Student: The target is methenyltetrahydrofolate cyclohydrolase from Halobacteroidaceae, possibly one domain of it: MIEEEKIGKFLDDFASDKHTPGGGSAAALSGALGAASTCMVASLTVGKDDYADVKEKMEELIADTTELKDDYLELVDKDMEVFNDFMEALKLPKETEEEKEKRAEALKEASIEATEVPFAMAKKSLEVLKQALIAAKKGNIQAVSDAGVGAIEAWAALEAAELNVNINLASMNNEEYVAKKRQEMKELKEEAKELKEEVLEITNEKIG

The starting binder is this nanobody, numbered sequentially: EVQLVESGGGLVQAGGSLRLSCVASGIKRLLLLMAWYRQPPGNERDWVATIYRYSTSYADSVKGRFTVSRDNAKNTLYLQMNSLEPEDTATYYCWDPISDIWGQGTLVTVSS

This is the structural model for those sequences.
Amino acid sequence: MIEEEKIGKFLDDFASDKHTPGGGSAAALSGALGAASTCMVASLTVGKDDYADVKEKMEELIADTTELKDDYLELVDKDMEVFNDFMEALKLPKETEEEKEKRAEALKEASIEATEVPFAMAKKSLEVLKQALIAAKKGNIQAVSDAGVGAIEAWAALEAAELNVNINLASMNNEEYVAKKRQEMKELKEEAKELKEEVLEITNEKIG
Amino acid sequence: EVQLVESGGGLVQAGGSLRLSCVASGIKRLLLLMAWYRQPPGNERDWVATIYRYSTSYADSVKGRFTVSRDNAKNTLYLQMNSLEPEDTATYYCWDPISDIWGQGTLVTVSS
């Protein structure tokens, strides 16, 4: 479980020639940092008299960003499991036409999963950006830079996840799925870019 | 369409080494997932090794003796076979699981 790993050991392994962790792990951890930074803003806002009017909203933000942070950590583990799914599919019987068809379907499903895991990371980055916007607008002014940090980390997670989506799409023999996923990623990224720019504009204005 | 051509097979004494190559042509996508299989005389094809991106897996019978690798610039998959045993005698095939395309095979014979 990635959440029990020491940061130093993870980084040493990531920087090595070891097969894991890889770029998908980096994307998910950036997203977790984005969620955590956004959560920090809400945590520093709730319970302050000056912010009593936004207390319930900040409690919701804490809950939502905590879930997003934990989801990202789970996605690190899921990204590592994709290789095992390919291995299990390759071990299926292949001698009859029926067996060949079942194995081909299992491989197709594993290829889709390999793409959907990093795509889920990108989708969660959009949600973090939405939360960071609320934090920047309504959160404790003394922590507004951490809303900006949250947006930057979520955007980095999205772009890193997009690369992992694209490398898997480039390997597929499934034109309809590839075309659909590329369009979904484009739309997601366009919305996320607008949110990121708005968060940073608000953050920088409030800093002065 | 992807076409796969294996080479590098031959006769080798037990304890020896061979390096098999699988050259891919007609590539219109990245070949992230590739595999090696072997067919001993009179037997079914058995899984040997798989490479997915930079991750590899091996059948227990070849772990520590065989290494799969590739040269993306040459679109070539390799199987380095060390410490060969007579039981490794087989026709070796490379396979693109996504397209279900096999090579023609290359014969490896390991003598006592």

Tutor: All structures and binding outcomes here are computed predictions, not measurements.

Student: What happens with glutamate in place of Leu33, in the binder's CDR1?

Tutor: The starting design has no reliable pose, so Leu33 has no assignable contacts. The mutation is predicted to weaken binding. This design is equally hard to place, leaving the cause unclear, and the start remains the baseline.

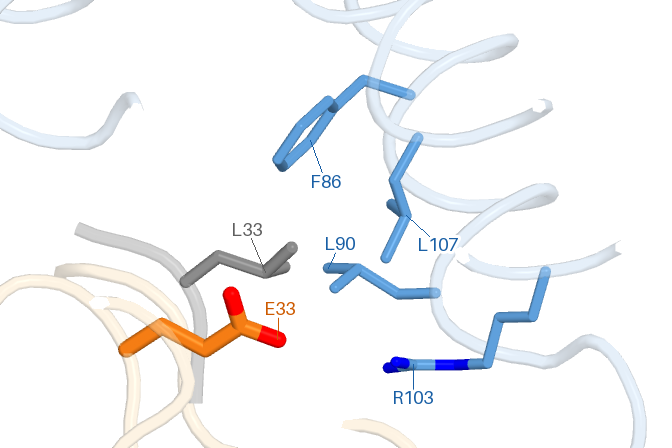
Glutamate in place of Leu33 near target Phe86, Leu90, Arg103 and Leu107, with the old side chain gray, the new one orange and target residues blue. These views use one predicted model apiece and draw its polar contacts as dashes; only those that persist from model to model count as bonds in the text.

Student: How about glutamine in place of Ser55, in CDR2?

Tutor: Ser55 has no assignable contacts either. Predicted binding strengthens, making this the baseline. A defined pose emerges, with Gln55 against the target's His19 and Phe83. Its longer side chain may reach surfaces that serine cannot.

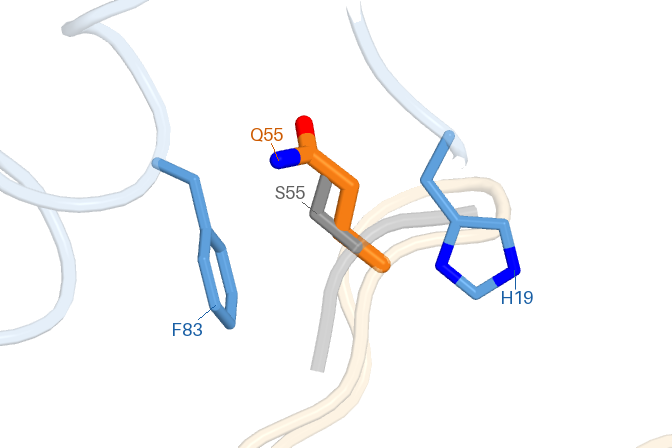
Glutamine in place of Ser55, with target His19 and Phe83.

Student: And arginine in place of Leu32, with asparagine in place of Tyr52?

Tutor: Leu32 rests on target Ile167 and Ser171. Tyr52 lies against target Val82, Phe83 and Phe86 and hydrogen-bonds to Asn168. The pair is predicted to weaken binding greatly, and the pose becomes uncertain. Lost hydrophobic packing is a likely cause, though either mutation could be responsible.

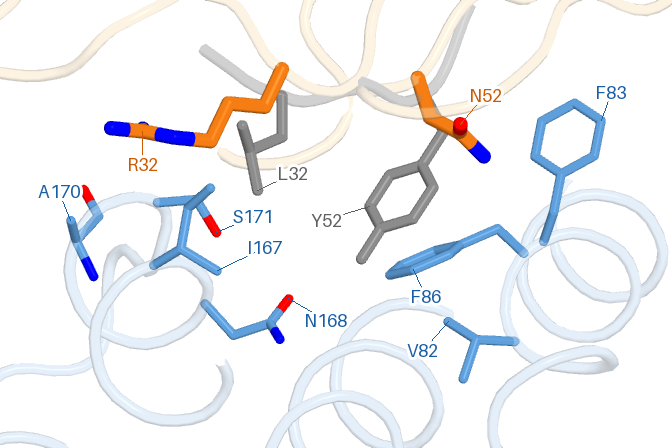
Arginine in place of Leu32 and asparagine in place of Tyr52, overlaid on the earlier pose with target Phe83, Phe86, Ile167 and Asn168.

Student: What about only tyrosine in place of Leu32?

Tutor: That again replaces the side chain on target Ile167 and Ser171. Predicted binding weakens sharply, with no dependable pose. The site probably suits leucine's size and branched shape better than a large, rigid ring.

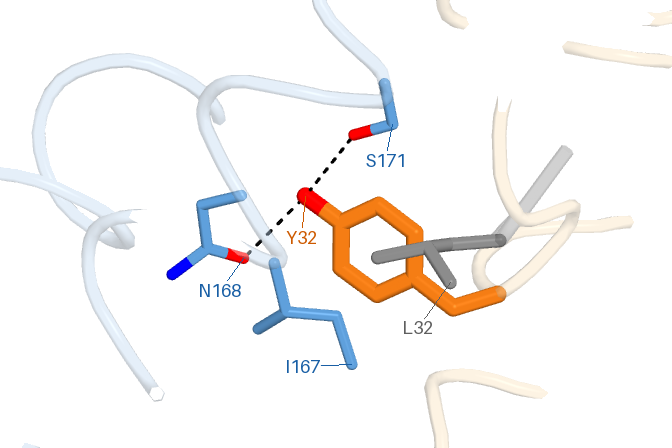
Tyrosine in place of Leu32, with target Ile167, Asn168 and Ser171.

Student: Suppose we put lysine in place of Tyr54.

Tutor: Tyr54 touches target His19 and hydrogen-bonds to it through its own backbone. Lysine is predicted to strengthen binding and joins the baseline. Both contacts persist, so the ring seems dispensable. The binder's Arg53 also gains a hydrogen bond to target Asn164, perhaps because CDR2 settles differently.

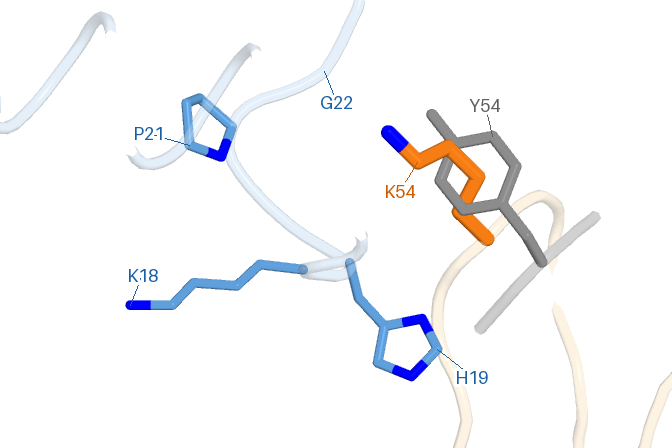
Lysine in place of Tyr54, with target Lys18, His19 and Pro21.

Student: What if we combine threonine in place of Leu32, valine in place of Tyr52, methionine in place of Arg53 and phenylalanine in place of Gln55?

Tutor: Leu32 and Tyr52 hold the contacts described earlier, Arg53 bonds to target Asn164, and Gln55 now touches target Thr20 and Phe83. Binding is predicted to weaken severely, and no clear pose survives. Valine and methionine cannot supply the side-chain hydrogen bonds they replace, which may contribute, but no mutation can be singled out.

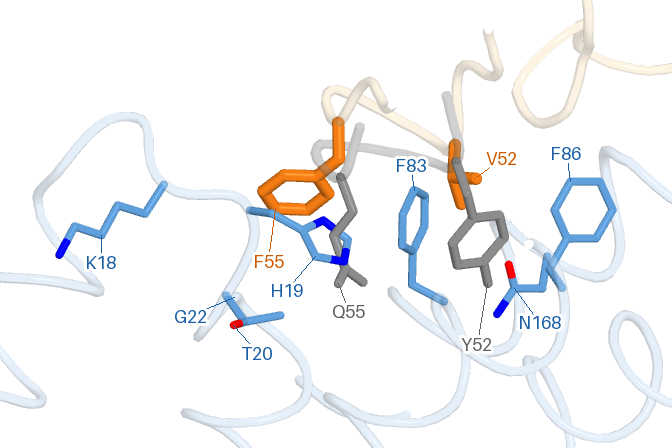
Valine in place of Tyr52 and phenylalanine in place of Gln55, with target Thr20, Phe83, Phe86 and Asn168.

Student: Consider lysine in place of Leu30, isoleucine in place of Arg53, arginine in place of Lys54 and phenylalanine in place of Gln55.

Tutor: Leu30 sits against target Ile167, Ala170 and Ser171, with a backbone-to-backbone hydrogen bond to Ala170. The other three engage target Asn164, His19, Thr20 and Phe83. This set is predicted to weaken binding drastically, leaving the binder's placement unresolved. Disturbing CDR1 packing and CDR2 hydrogen bonding together may be too much.

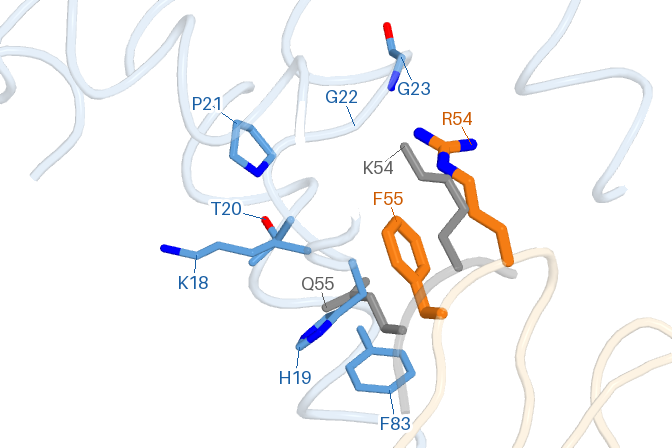
Phenylalanine in place of Gln55 and arginine in place of Lys54, with target His19, Thr20 and Phe83.

Student: In CDR3, what about glutamate in place of Ile98 and aspartate in place of Ser99?

Tutor: Ile98 only grazes target Ser111, Ser171 and Asn173, and Ser99 just brushes Asn173. Together the mutations strengthen predicted binding, so both enter the baseline. Glu98 lies against target Met172 and Asn173, and both new residues hydrogen-bond with Asn173. The binder's Thr50 gains contact with target Phe83, while its Pro97 leaves target Leu90. Hydrogen-bond acceptors seem to suit this polar loop, though the credit is shared.

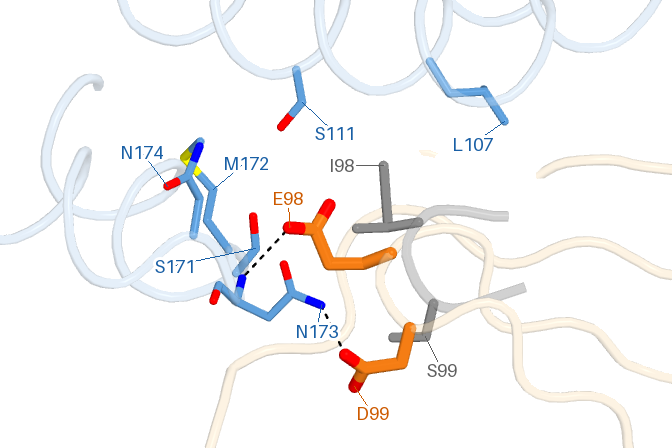
Glutamate in place of Ile98 and aspartate in place of Ser99, with target Ser111, Met172 and Asn173.

Student: How does a design fare with alanine in place of Leu32, phenylalanine in place of Tyr52, threonine in place of Arg53 and tyrosine in place of Ser57?

Tutor: Beyond their earlier contacts, Leu32 now touches target Asn168 and Arg53 touches target Ile167. Tyr52 still bonds to Asn168, and Ser57 meets target Phe83 and Met87. Predicted binding is far weaker, without a trustworthy pose. Phenylalanine lacks the hydrogen-bonding hydroxyl, alanine and threonine shorten the reach, and tyrosine may crowd its site. Any of these could matter.

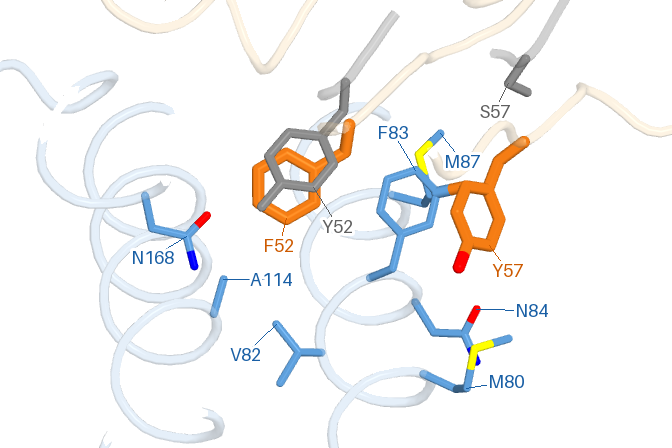
Phenylalanine in place of Tyr52 and tyrosine in place of Ser57, with target Phe83, Met87 and Asn168.

Student: And lysine in place of Thr56?

Tutor: Thr56 makes only glancing contact with target His19 and Phe83. Predicted binding is essentially unchanged, so the baseline stands. Lys56 merely skims Phe83, suggesting that neither side chain contributes much here.

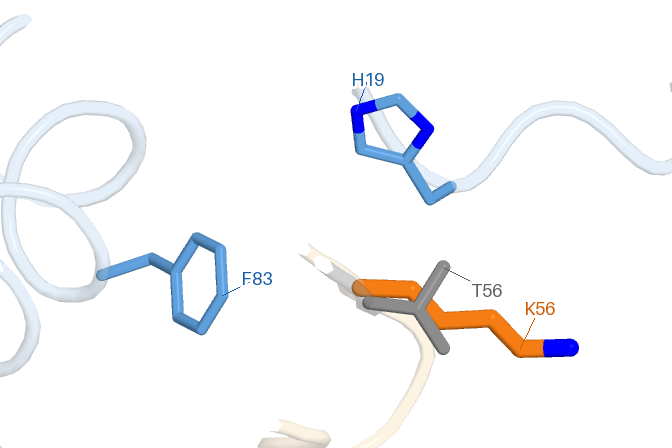
Lysine in place of Thr56, with target His19 and Phe83.

Student: What does glycine in place of Ser57 do?

Tutor: Ser57 rests on target Phe83 and Met87. Binding is predicted to stay about the same, and we keep serine. Glycine loosens both contacts, and binder Arg29 and Thr50 lose packing on target Ser171 and Met87, respectively. Framework Glu44 and Trp47 meanwhile reach target Glu95 and Lys91, which may compensate.

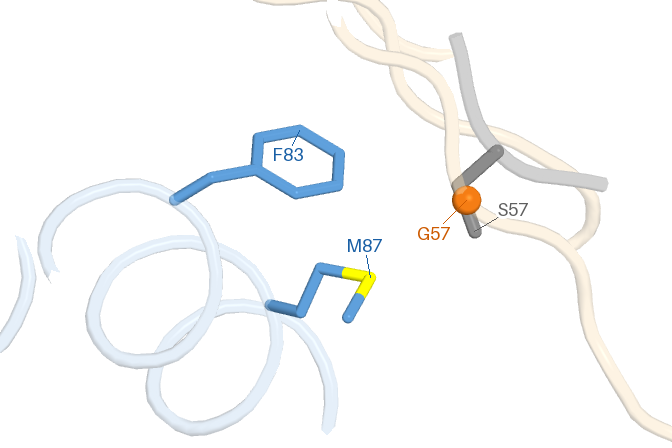
Glycine in place of Ser57, with target Phe83 and Met87.

Student: Take aspartate in place of Arg29, with glycine in place of Asp99.

Tutor: Arg29 lies against target Ser171 and hydrogen-bonds to its backbone, while Asp99 bonds to target Asn173. The pair is predicted to weaken binding substantially. Asp29 touches target Ala170 instead, Gly99 makes no lasting contact, and binder Leu30 loses its hold on Ala170 and Ser171. Binder Pro97 and Glu98 gain contacts, but apparently too little to offset the loosened grip around target Ala170 to Asn173.

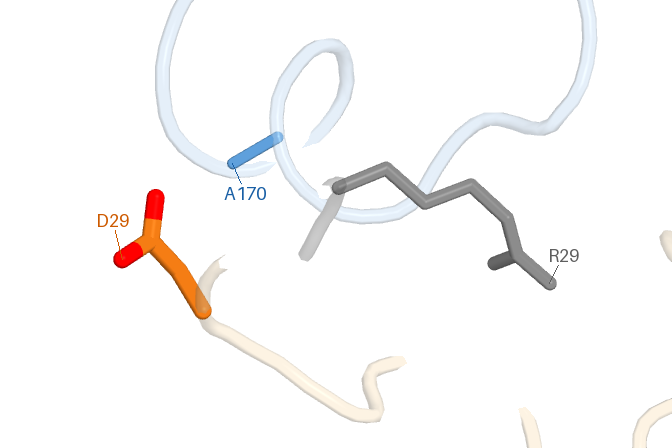
Aspartate in place of Arg29 beside target Ala170, with the old binder overlaid on the new pose.

Student: What about alanine in place of Tyr52?

Tutor: Tyr52 spans target Val82, Phe83 and Phe86 and bonds to Asn168. Alanine greatly weakens predicted binding. It keeps only the Phe83 contact, and binder Leu32 also loses Asn168. Although binder Thr50 and Pro97 pick up Phe86, position 52 appears to need enough length to pack and hydrogen-bond at once.

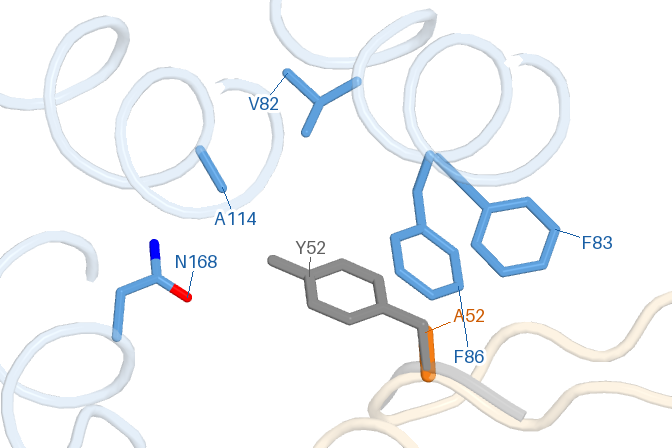
Alanine in place of Tyr52, with target Val82, Phe83, Phe86 and Asn168.

Student: Suppose we combine isoleucine in place of Leu33, arginine in place of Tyr52, lysine in place of Thr56 and phenylalanine in place of Trp95.

Tutor: Leu33 touches target Phe86, Tyr52 has the contacts just described, and Thr56 grazes target His19 and Phe83. Trp95, in CDR3, lies against target Leu90, Arg103 and Leu107. The combination is predicted to strengthen binding and becomes the baseline.

Ile33 and Phe95 preserve their predecessors' contacts. Arg52 loses Val82 but keeps both phenylalanines and the Asn168 bond, plausibly because it too is long and donates hydrogen bonds. Lys56 now lies against His19 and bonds to it through its own backbone. In the framework, Tyr37 bonds to target Leu90's backbone and touches Lys94, while Glu44 meets target Glu95. Lys56 alone made little difference, and the gain cannot be assigned to one mutation.

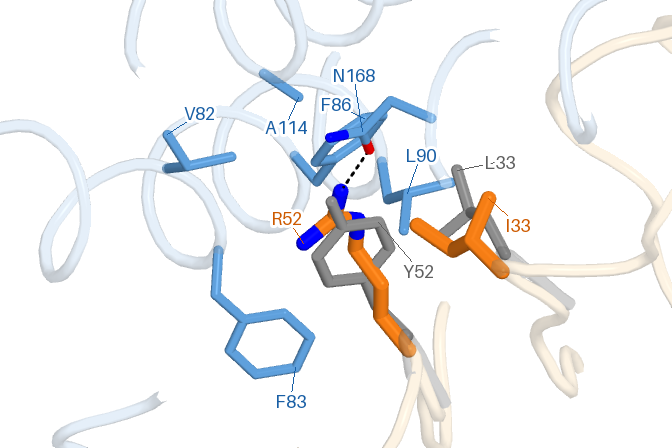
Arginine in place of Tyr52 and isoleucine in place of Leu33, with target Phe83, Phe86, Leu90 and Asn168.

Student: And aspartate in place of Glu98, with arginine in place of Asp99?

Tutor: Glu98 touches target Met172 and hydrogen-bonds with Ser111 and Asn173, and Asp99 also bonds to Asn173. Predicted binding weakens, so the baseline holds. The shorter Asp98 bonds to target Ser171 instead, and Arg99 hardly reaches the target. Binder Arg29 and Leu30 lose their hydrogen bonds to target Ser171 and Ala170, suggesting that CDR3 helps keep CDR1 seated.

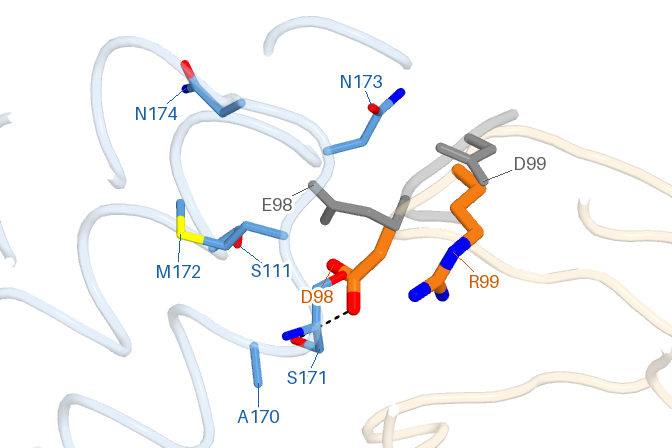
Aspartate in place of Glu98 and arginine in place of Asp99, with target Ser111, Ser171 and Asn173.

Student: Which design is best overall?

Tutor: The one carrying Ile33, Arg52, Lys54, Gln55, Lys56, Phe95, Glu98 and Asp99. It has a confident modeled interface and is predicted to bind far more strongly than the start: EVQLVESGGGLVQAGGSLRLSCVASGIKRLLLIMAWYRQPPGNERDWVATIRRKQKSYADSVKGRFTVSRDNAKNTLYLQMNSLEPEDTATYYCFDPEDDIWGQGTLVTVSS

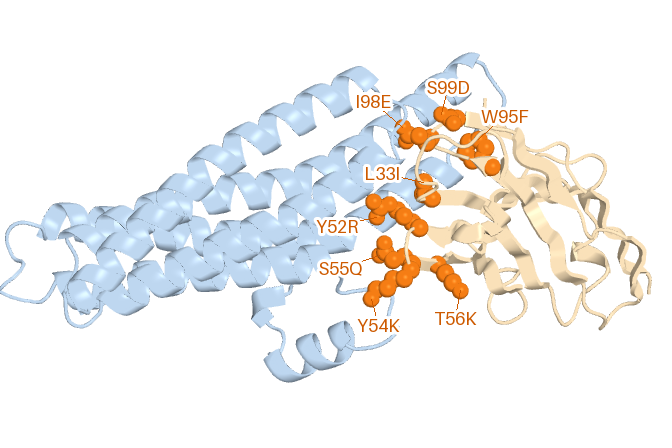
The final complex, with the target pale blue, the binder pale orange and side chains that differ from the start as orange spheres.

Student: So what does this target want from a binder?

Tutor: The predictions favor a long hydrogen-bond donor at binder position 52, arginine or tyrosine, linking target Phe83 and Phe86 to Asn168. They favor leucine at 32 against target Ile167, and hydrophobic residues at 33 and 95 against target Phe86, Leu90 and Leu107. Glutamine suits 55 and lysine suits 54, beside target His19, while 56 and 57 tolerate the single mutations tried.

With evidence only from combined mutations, they also favor keeping Arg29 and Leu30 on target Ala170 and Ser171, Arg53 on target Asn164, and Glu98 with Asp99 on target Asn173. They argue against tyrosine at 32, a small residue at 52, and combinations that strip away these hydrogen bonds.